The target is MORN repeat-containing protein 2.

Target sequence: MMEEGIAKAGETSEVLQISFVFPNGDTYDGECSRSSTGAIERSGMGVNRGPKGMTYTGSWKKDRMHGLGKLEHPSGAMYEGEFIGNKFHGRGTYTFPDGTQYVGNFIENKMIGEGEYVDANKLQWKGSFHHKAAPGLKLRLKM

Starting minibinder: MPRIEYEDLTEEEKREIERILRENASEEEVWERLLELFERAYRRRGIEVSPRVRIYIKIQAALLLQEYLQELYFSFRRR

This is the structural model for those sequences.
Amino acid sequence: MMEEGIAKAGETSEVLQISFVFPNGDTYDGECSRSSTGAIERSGMGVNRGPKGMTYTGSWKKDRMHGLGKLEHPSGAMYEGEFIGNKFHGRGTYTFPDGTQYVGNFIENKMIGEGEYVDANKLQWKGSFHHKAAPGLKLRLKM
Amino acid sequence: MPRIEYEDLTEEEKREIERILRENASEEEVWERLLELFERAYRRRGIEVSPRVRIYIKIQAALLLQEYLQELYFSFRRR
Repeated sequence: MMEEGIAKAGETSEVLQISFVFPNGDTYDGECSRSSTGAIERSGMGVNRGPKGMTYTGSWKKDRMHGLGKLEHPSGAMYEGEFIGNKFHGRGTYTFPDGTQYVGNFIENKMIGEGEYVDANKLQWKGSFHHKAAPGLKLRLKM
Repeated sequence: MPRIEYEDLTEEEKREIERILRENASEEEVWERLLELFERAYRRRGIEVSPRVRIYIKIQAALLLQEYLQELYFSFRRR
């Protein structure tokens, strides 16, 4: 009979759960779906862990980080926000290893548009960022 | 304000970046070494590394490192 049709007996037919270890040492725990060729793809909510401790928690589509998610590093570096096709894309917050942050918009991992850098003293450096440069960065004093 | 994009780097500077990224060092240590590389690149071109420029360098180094690690660890697909 169908192998895929039984995987989620007693649950919705649209949601499958797996635990998988990839050849490169990554692990995945979360939702999946079948592709048009029958292959299992990460899709929906899930956690992917790299062998050196990098962790993604969030939405997946066709084996790619897509939608809202959080990518964390052992160093303390972190991105939380929107992803498209494994890349930061949309609104998000990037935390640097030293704990300082950038808050703003991303396109294909690059900072674009209005954003701010929050330094170690919690001072905000506001400006317009560009995919090739970040022109006009200014220190902003909060009232 | 003058800025250096990755595409503006010399081939030697790009090769140095690849070497730094491939070393088996902590991510924080790799990030610090990328910062130093970019600061040197600015100085070679006569551009002062002001506080504002250093913020751009910090961001650029972090995102470059992140893109490299992401390609190595989370873009794997069964082929």

All the structures and binding effects described here are computed predictions, not measurements.

With Q66M+Q70H, the first trial, the binder likely ranks below the starting design. Both glutamines sit on its helix 3: Q66 hydrogen bonds to target H73 and rests against F88, while Q70 touches target M65 and bonds to the backbone of N86. The variant has no reliable pose, so new contacts are unknown and neither substitution can be singled out. The starting design stays.

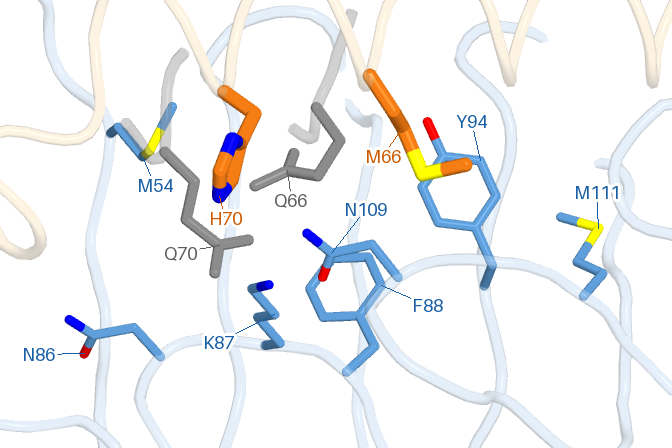
Q66M+Q70H near target N86, F88 and N109, with old side chains in gray, new ones in orange and target residues in blue. The close-ups each come from a single predicted structure, whose polar contacts are dashed; some don't hold up in repeat predictions, and the text doesn't count them.

Introducing R3Q+E28D is predicted to leave binding about where it was. The binder's loop residue R3 hydrogen bonds to the backbone of target A134, whereas the shorter glutamine only grazes that stretch. On helix 2, D28 sits more snugly against target S75 than E28 does. The pose shifts, and binder Y73 and F74 lose some packing. Gains and losses may cancel, and neither substitution is kept.

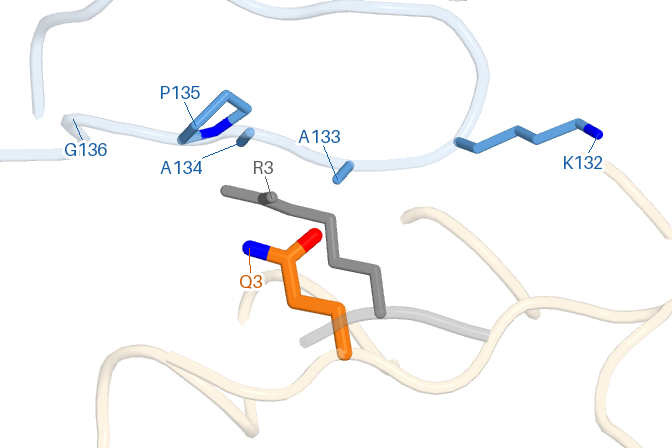
R3Q beside target A133, A134 and P135.

In silico, K58I+I59Y+R77H should sharply lower affinity. On binder helix 3, K58 lies against target F96 and Y117, hydrogen bonds to Y117 and forms a salt bridge with D98. Its neighbor I59 nestles among target F96, M111 and F129, while binder R77, in a loop, hardly reaches the target. Isoleucine cannot supply lysine's charge, and tyrosine may crowd the space around position 59. Either could explain why no dependable pose emerges, and the set is dropped.

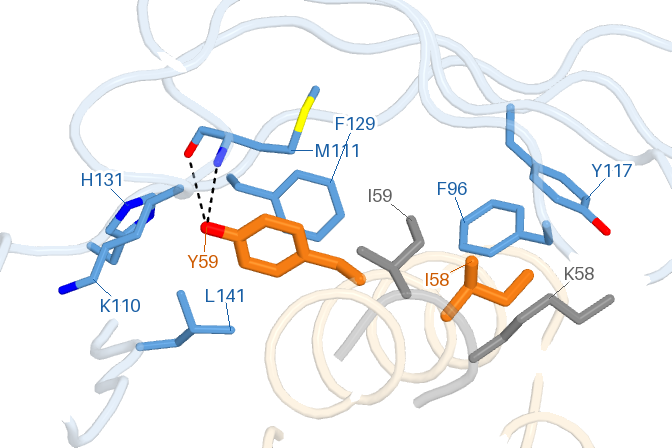
K58I and I59Y with target F96, M111, Y117 and F129.

M1E+Q66S+E67S makes the design a better binder, according to the prediction. Position 1 has no lasting contact either way. On helix 3, S66 still touches target F88 but gives up the hydrogen bond to H73, and S67 bonds to target N109, where E67 had no steady partner. The pose shifts: binder K58 gains a hydrogen bond to target T100, I55 reaches target F129, and R3 bonds to the backbone of target S128, while binder N24 loses its bond to target K52. The small serines may let the helix settle more comfortably, though their effects are not separated. This becomes the best design so far.

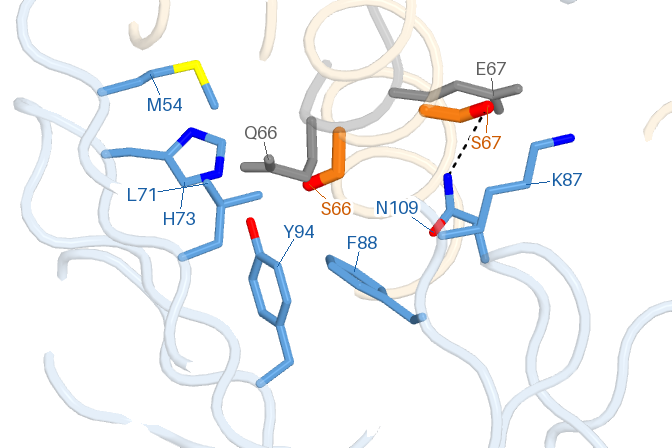
Q66S and E67S facing target H73, F88 and N109.

With K58H+Q60H, the binder likely ranks far below the best design so far, and it cannot be placed with confidence. Q60, on helix 3, had been resting on target H131. K58 had been using its whole side chain, with the hydrocarbon stem suited to target F96 and Y117 and the charged tip to D98 and T100. Histidine is shorter and mostly neutral, so it probably cannot do both jobs, although Q60H may contribute. Neither is kept.

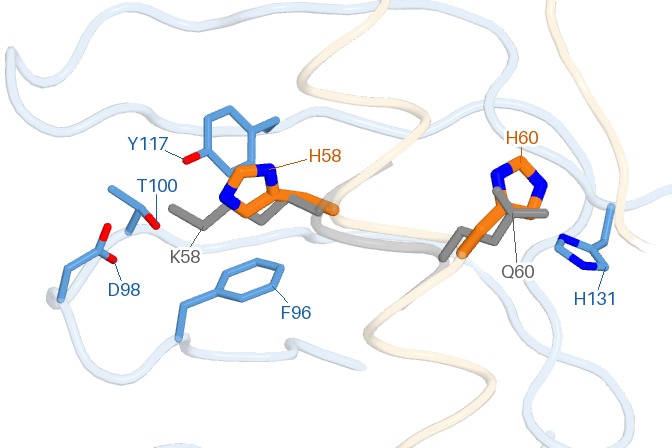
K58H+Q60H laid onto the earlier design's pose, with target F96, D98, T100, Y117 and H131.

Introducing L21E+K58L is expected to weaken binding greatly. L21, on binder helix 1, has no steady contact with the target, though a charge there could disturb the binder's own fold. Leucine at 58 offers a greasy surface for the target's aromatic rings but nothing for D98 or T100. No reliable pose results, and the pair is discarded. Every set that removes K58 has fared badly, which suggests that its charged tip matters.

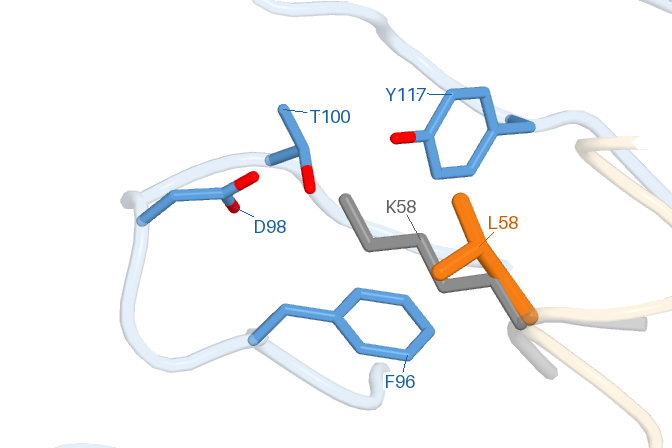
K58L overlaid on the earlier pose among target F96, D98, T100 and Y117.

In silico, D8T+I55M should cut affinity substantially. Loop position 8 makes no steady contact before or after. On helix 3, I55 fits against target Y117, W125 and F129; methionine keeps Y117 but trades the other rings for L137. The pose shifts, separating binder P51 from target W125 and breaking the hydrogen bonds from binder R3 to target S128 and from E27 to target S75. A compact, branched side chain may suit this aromatic patch better than a long, flexible one. The variant is set aside.

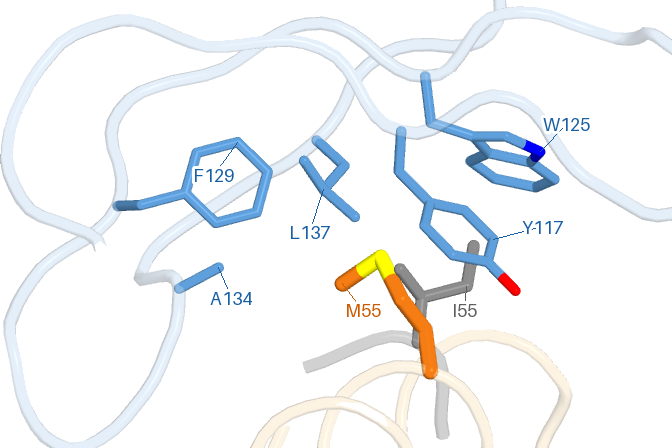
I55M with target Y117, W125, F129 and L137.

E27L+F74D makes the modelled binding much worse. E27, on binder helix 2, hydrogen bonds to target H73 and S75, which a leucine side chain cannot do. F74, at the end of helix 3, lies against target N48, M54, M65 and L71, a largely hydrophobic patch where aspartate's charge would be costly to bury. Both are plausible causes, but there is no trustworthy pose to inspect. Neither is carried forward.

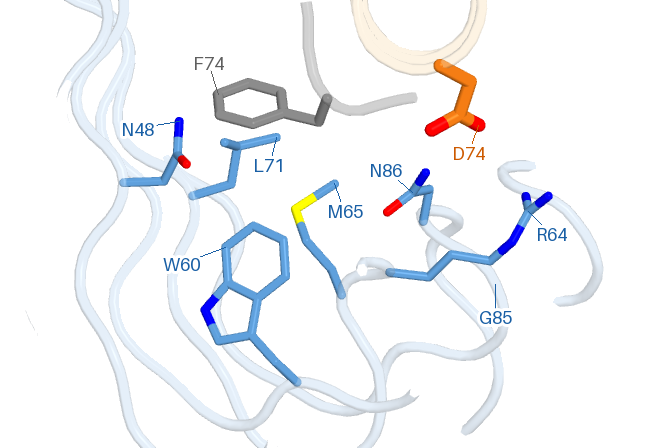
F74D placed on the earlier pose near target N48, M65, L71 and N86.

With E7A+E18A, the binder likely ranks alongside the best design so far. E7, in a loop, only brushes target A133 and A134, and E18, on helix 1, only brushes target R140. Neither alanine makes a steady contact, so there seems to be little to lose or gain in this pose. The glutamates stay.

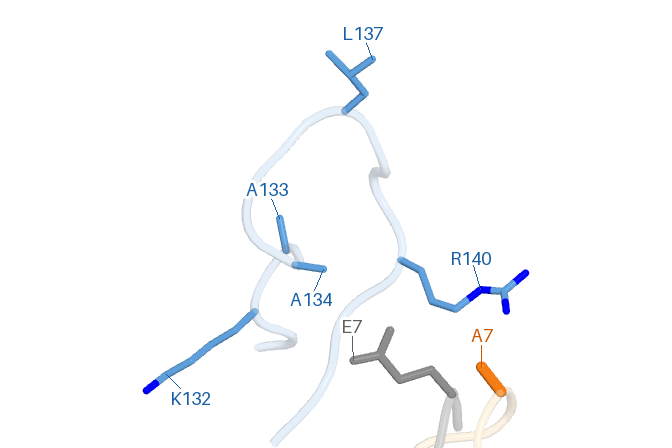
E7A near target K132, A133 and A134.

Introducing E5D+R52E is predicted to strengthen binding. The binder's E5 leans on target K132; the shorter aspartate keeps that contact, adds H131 and hydrogen bonds to the K132 backbone. On helix 3, position 52 swaps a hydrogen bond to the backbone of target K126 for packing against W125 and L137, while binder I55 loses touch with target F129. A closer fit at either site could be responsible. Both substitutions join the best design so far.

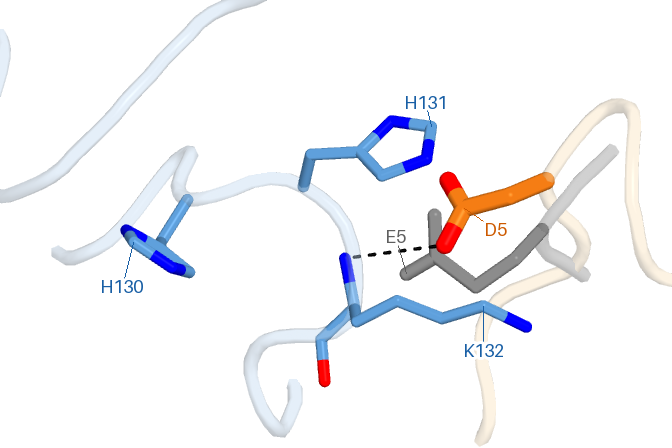
E5D beside target H130, H131 and K132.

In silico, Q70E+F74E should lower affinity by a wide margin. Binder Q70 lies against target L71 and F88 and hydrogen bonds to N109 and the N86 backbone. Glutamate has nearly the same shape, but it is charged and cannot donate a hydrogen bond. At 74, another acid replaces the ring covering target M54, M65 and L71. The charges probably suit this greasy surface poorly, though no firm pose shows how. The pair is dropped.

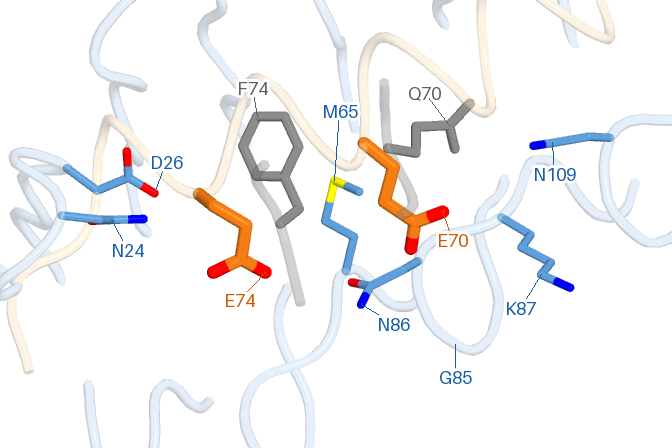
Q70E+F74E superimposed on the earlier pose, with target M65, N86 and N109.

I55V+Q70E makes the design bind far worse in the prediction, again without a dependable pose. Valine keeps isoleucine's branching but has less reach toward target Y117, W125 and L137. Binder F74 is intact this time, which adds to the suspicion that position 70 needs its neutral amide, although the trimmed side chain at 55 could also be to blame. Both original residues stay.

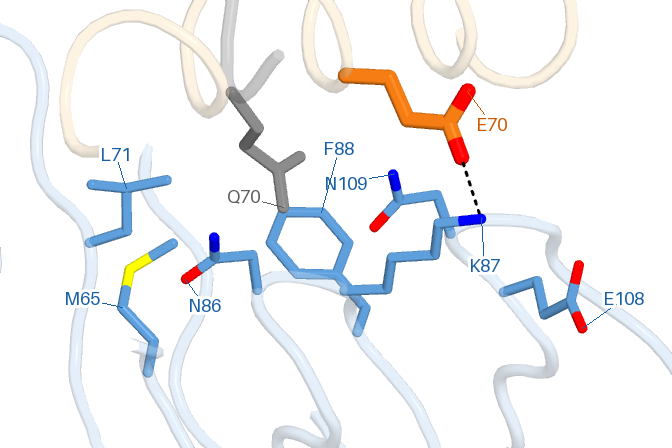
Q70E among target L71, N86, F88 and N109.

With R3W+I55H+S75H, the binder likely falls far below the best design so far. Its R3 had been bonding to the backbone of target S128, and its S75, also in a loop, had only skimmed target N86. Histidine at 55 brings a polar ring to the hydrophobic patch around target W125, a plausible problem, as is tryptophan's bulk at 3. The variant cannot be positioned reliably and is not kept.

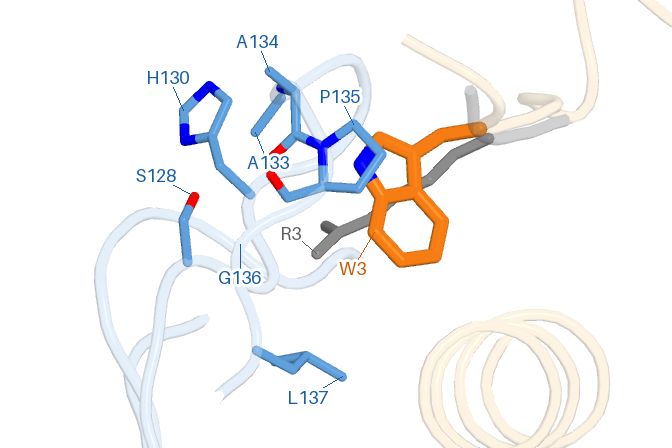
R3W laid onto the earlier pose beside target S128, A134 and P135.

Introducing Q60Y+Y73H is expected to improve binding. On helix 3, Q60 scarcely reaches target M111, whereas tyrosine packs against it, a common pairing of ring and sulfur. The binder's new H73 keeps contact with target M54 but lets go of P51 and K52. Elsewhere, binder Y56 gains a hydrogen bond to the backbone of target H131, and I59 reaches target Y117. These gains may outweigh binder R77 moving close to the like-charged target R64. The pair is carried forward together.

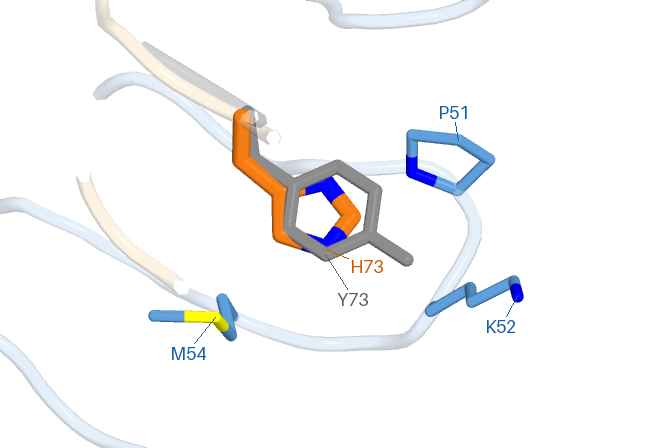
Y73H with target P51, K52 and M54.

In silico, R3F+T10D+R78A should leave affinity essentially unchanged. All are in binder loops, and position 10 has no steady contact. F3 exchanges hydrogen bonds to the backbone of target S128 and P135 for packing against L139. A78 makes the opposite trade, giving up target F20 and F22 while its backbone bonds to D63. The binder's ends seem to allow alternative contacts, and the best design so far stands.

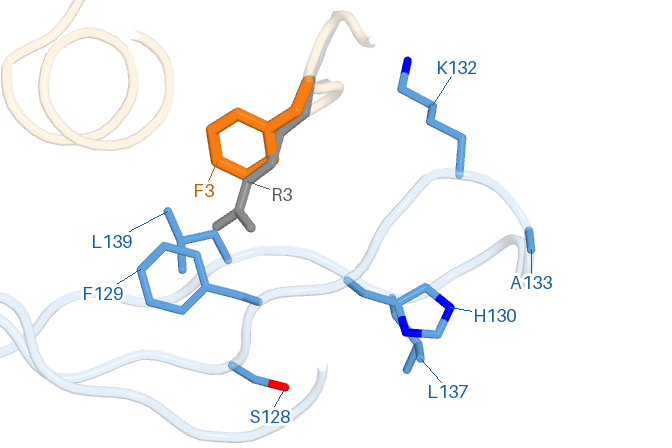
R3F near target S128, F129 and L139.

E27M+F74I makes the predicted binding worse. M27 still touches target H73 but loses the hydrogen bonds to H73 and S75. I74 rests against target N86 and no longer covers N48, M65 and L71, while binder W31, L63 and S67 also lose some of their packing. Hydrophobicity alone may not replace the phenyl ring, though the lost bonds at 27 could equally explain the drop. Neither substitution is kept.

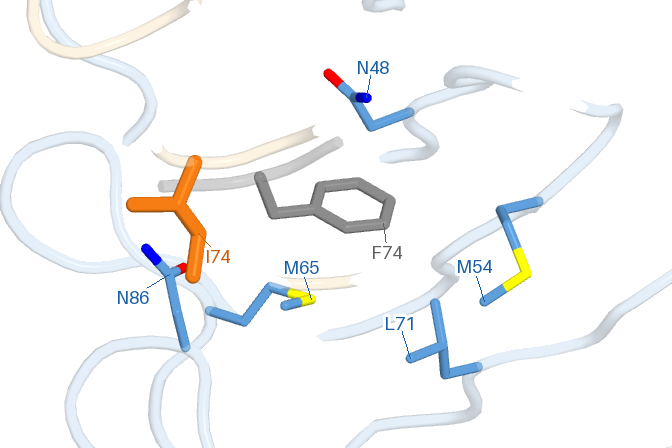
F74I with target N48, M65, L71 and N86.

With E7I+Y56M, the binder likely ranks below the best design so far. In that design, E7 forms a salt bridge with target K110, while isoleucine finds no steady partner. Y56, on helix 3, lies against target M111 and hydrogen bonds to the backbone of H130 and H131; methionine lacks the hydroxyl and only grazes M111. The pose shifts, and new packing by binder Y6 and L63 apparently does not repay the lost polar contacts. The pair is dropped.

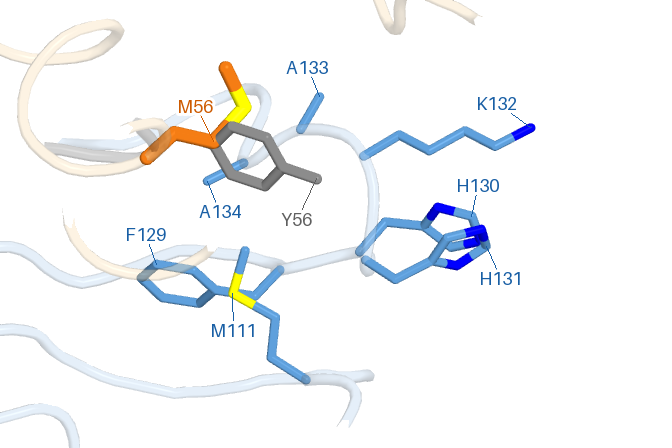
Y56M beside target M111, H130 and H131.

The overall best design carries M1E+E5D+R52E+Q60Y+Q66S+E67S+Y73H. It is predicted to bind far better than the start, with a confidently modelled interface.

Final sequence: EPRIDYEDLTEEEKREIERILRENASEEEVWERLLELFERAYRRRGIEVSPEVRIYIKIYAALLLSSYLQELHFSFRRR

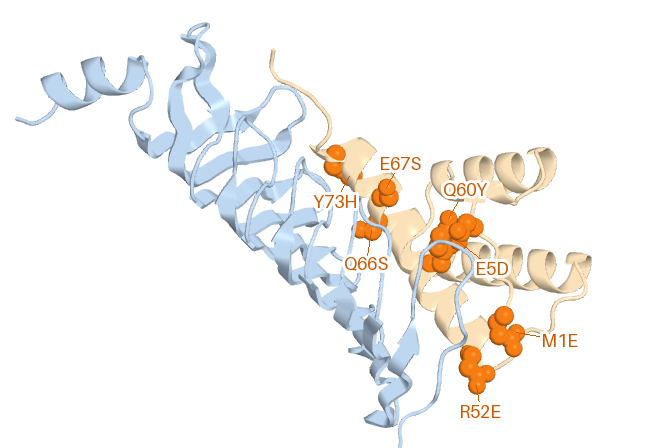
The final complex, with the target in pale blue, the binder in pale orange and side chains that differ from the start as orange spheres.

For this target, the predictions favor a helix that lays hydrophobic side chains along the aromatic and methionine residues of its strands. On binder helix 3, that means isoleucines at 55 and 59 against target Y117, W125 and F96, A62 and L63 against target Y94, tyrosines at 56 and 60 against target M111, and phenylalanine at 74 over target M65 and L71. W31 adds packing from helix 2.

The favored polar residues have specific partners: lysine at 58 for target D98, T100 and Y117, glutamine at 70 for target N86 and N109, and glutamate at 27 for target H73 and S75. Small serines at 66 and 67, aspartate at 5 and glutamate at 52 all accompany predicted gains. Because the substitutions come in groups, individual roles remain inferences, but the predictions argue against removing K58, reshaping I55, putting acids at 70 or 74, or trading the hydrogen bonds at 27 and 56 for purely hydrophobic side chains.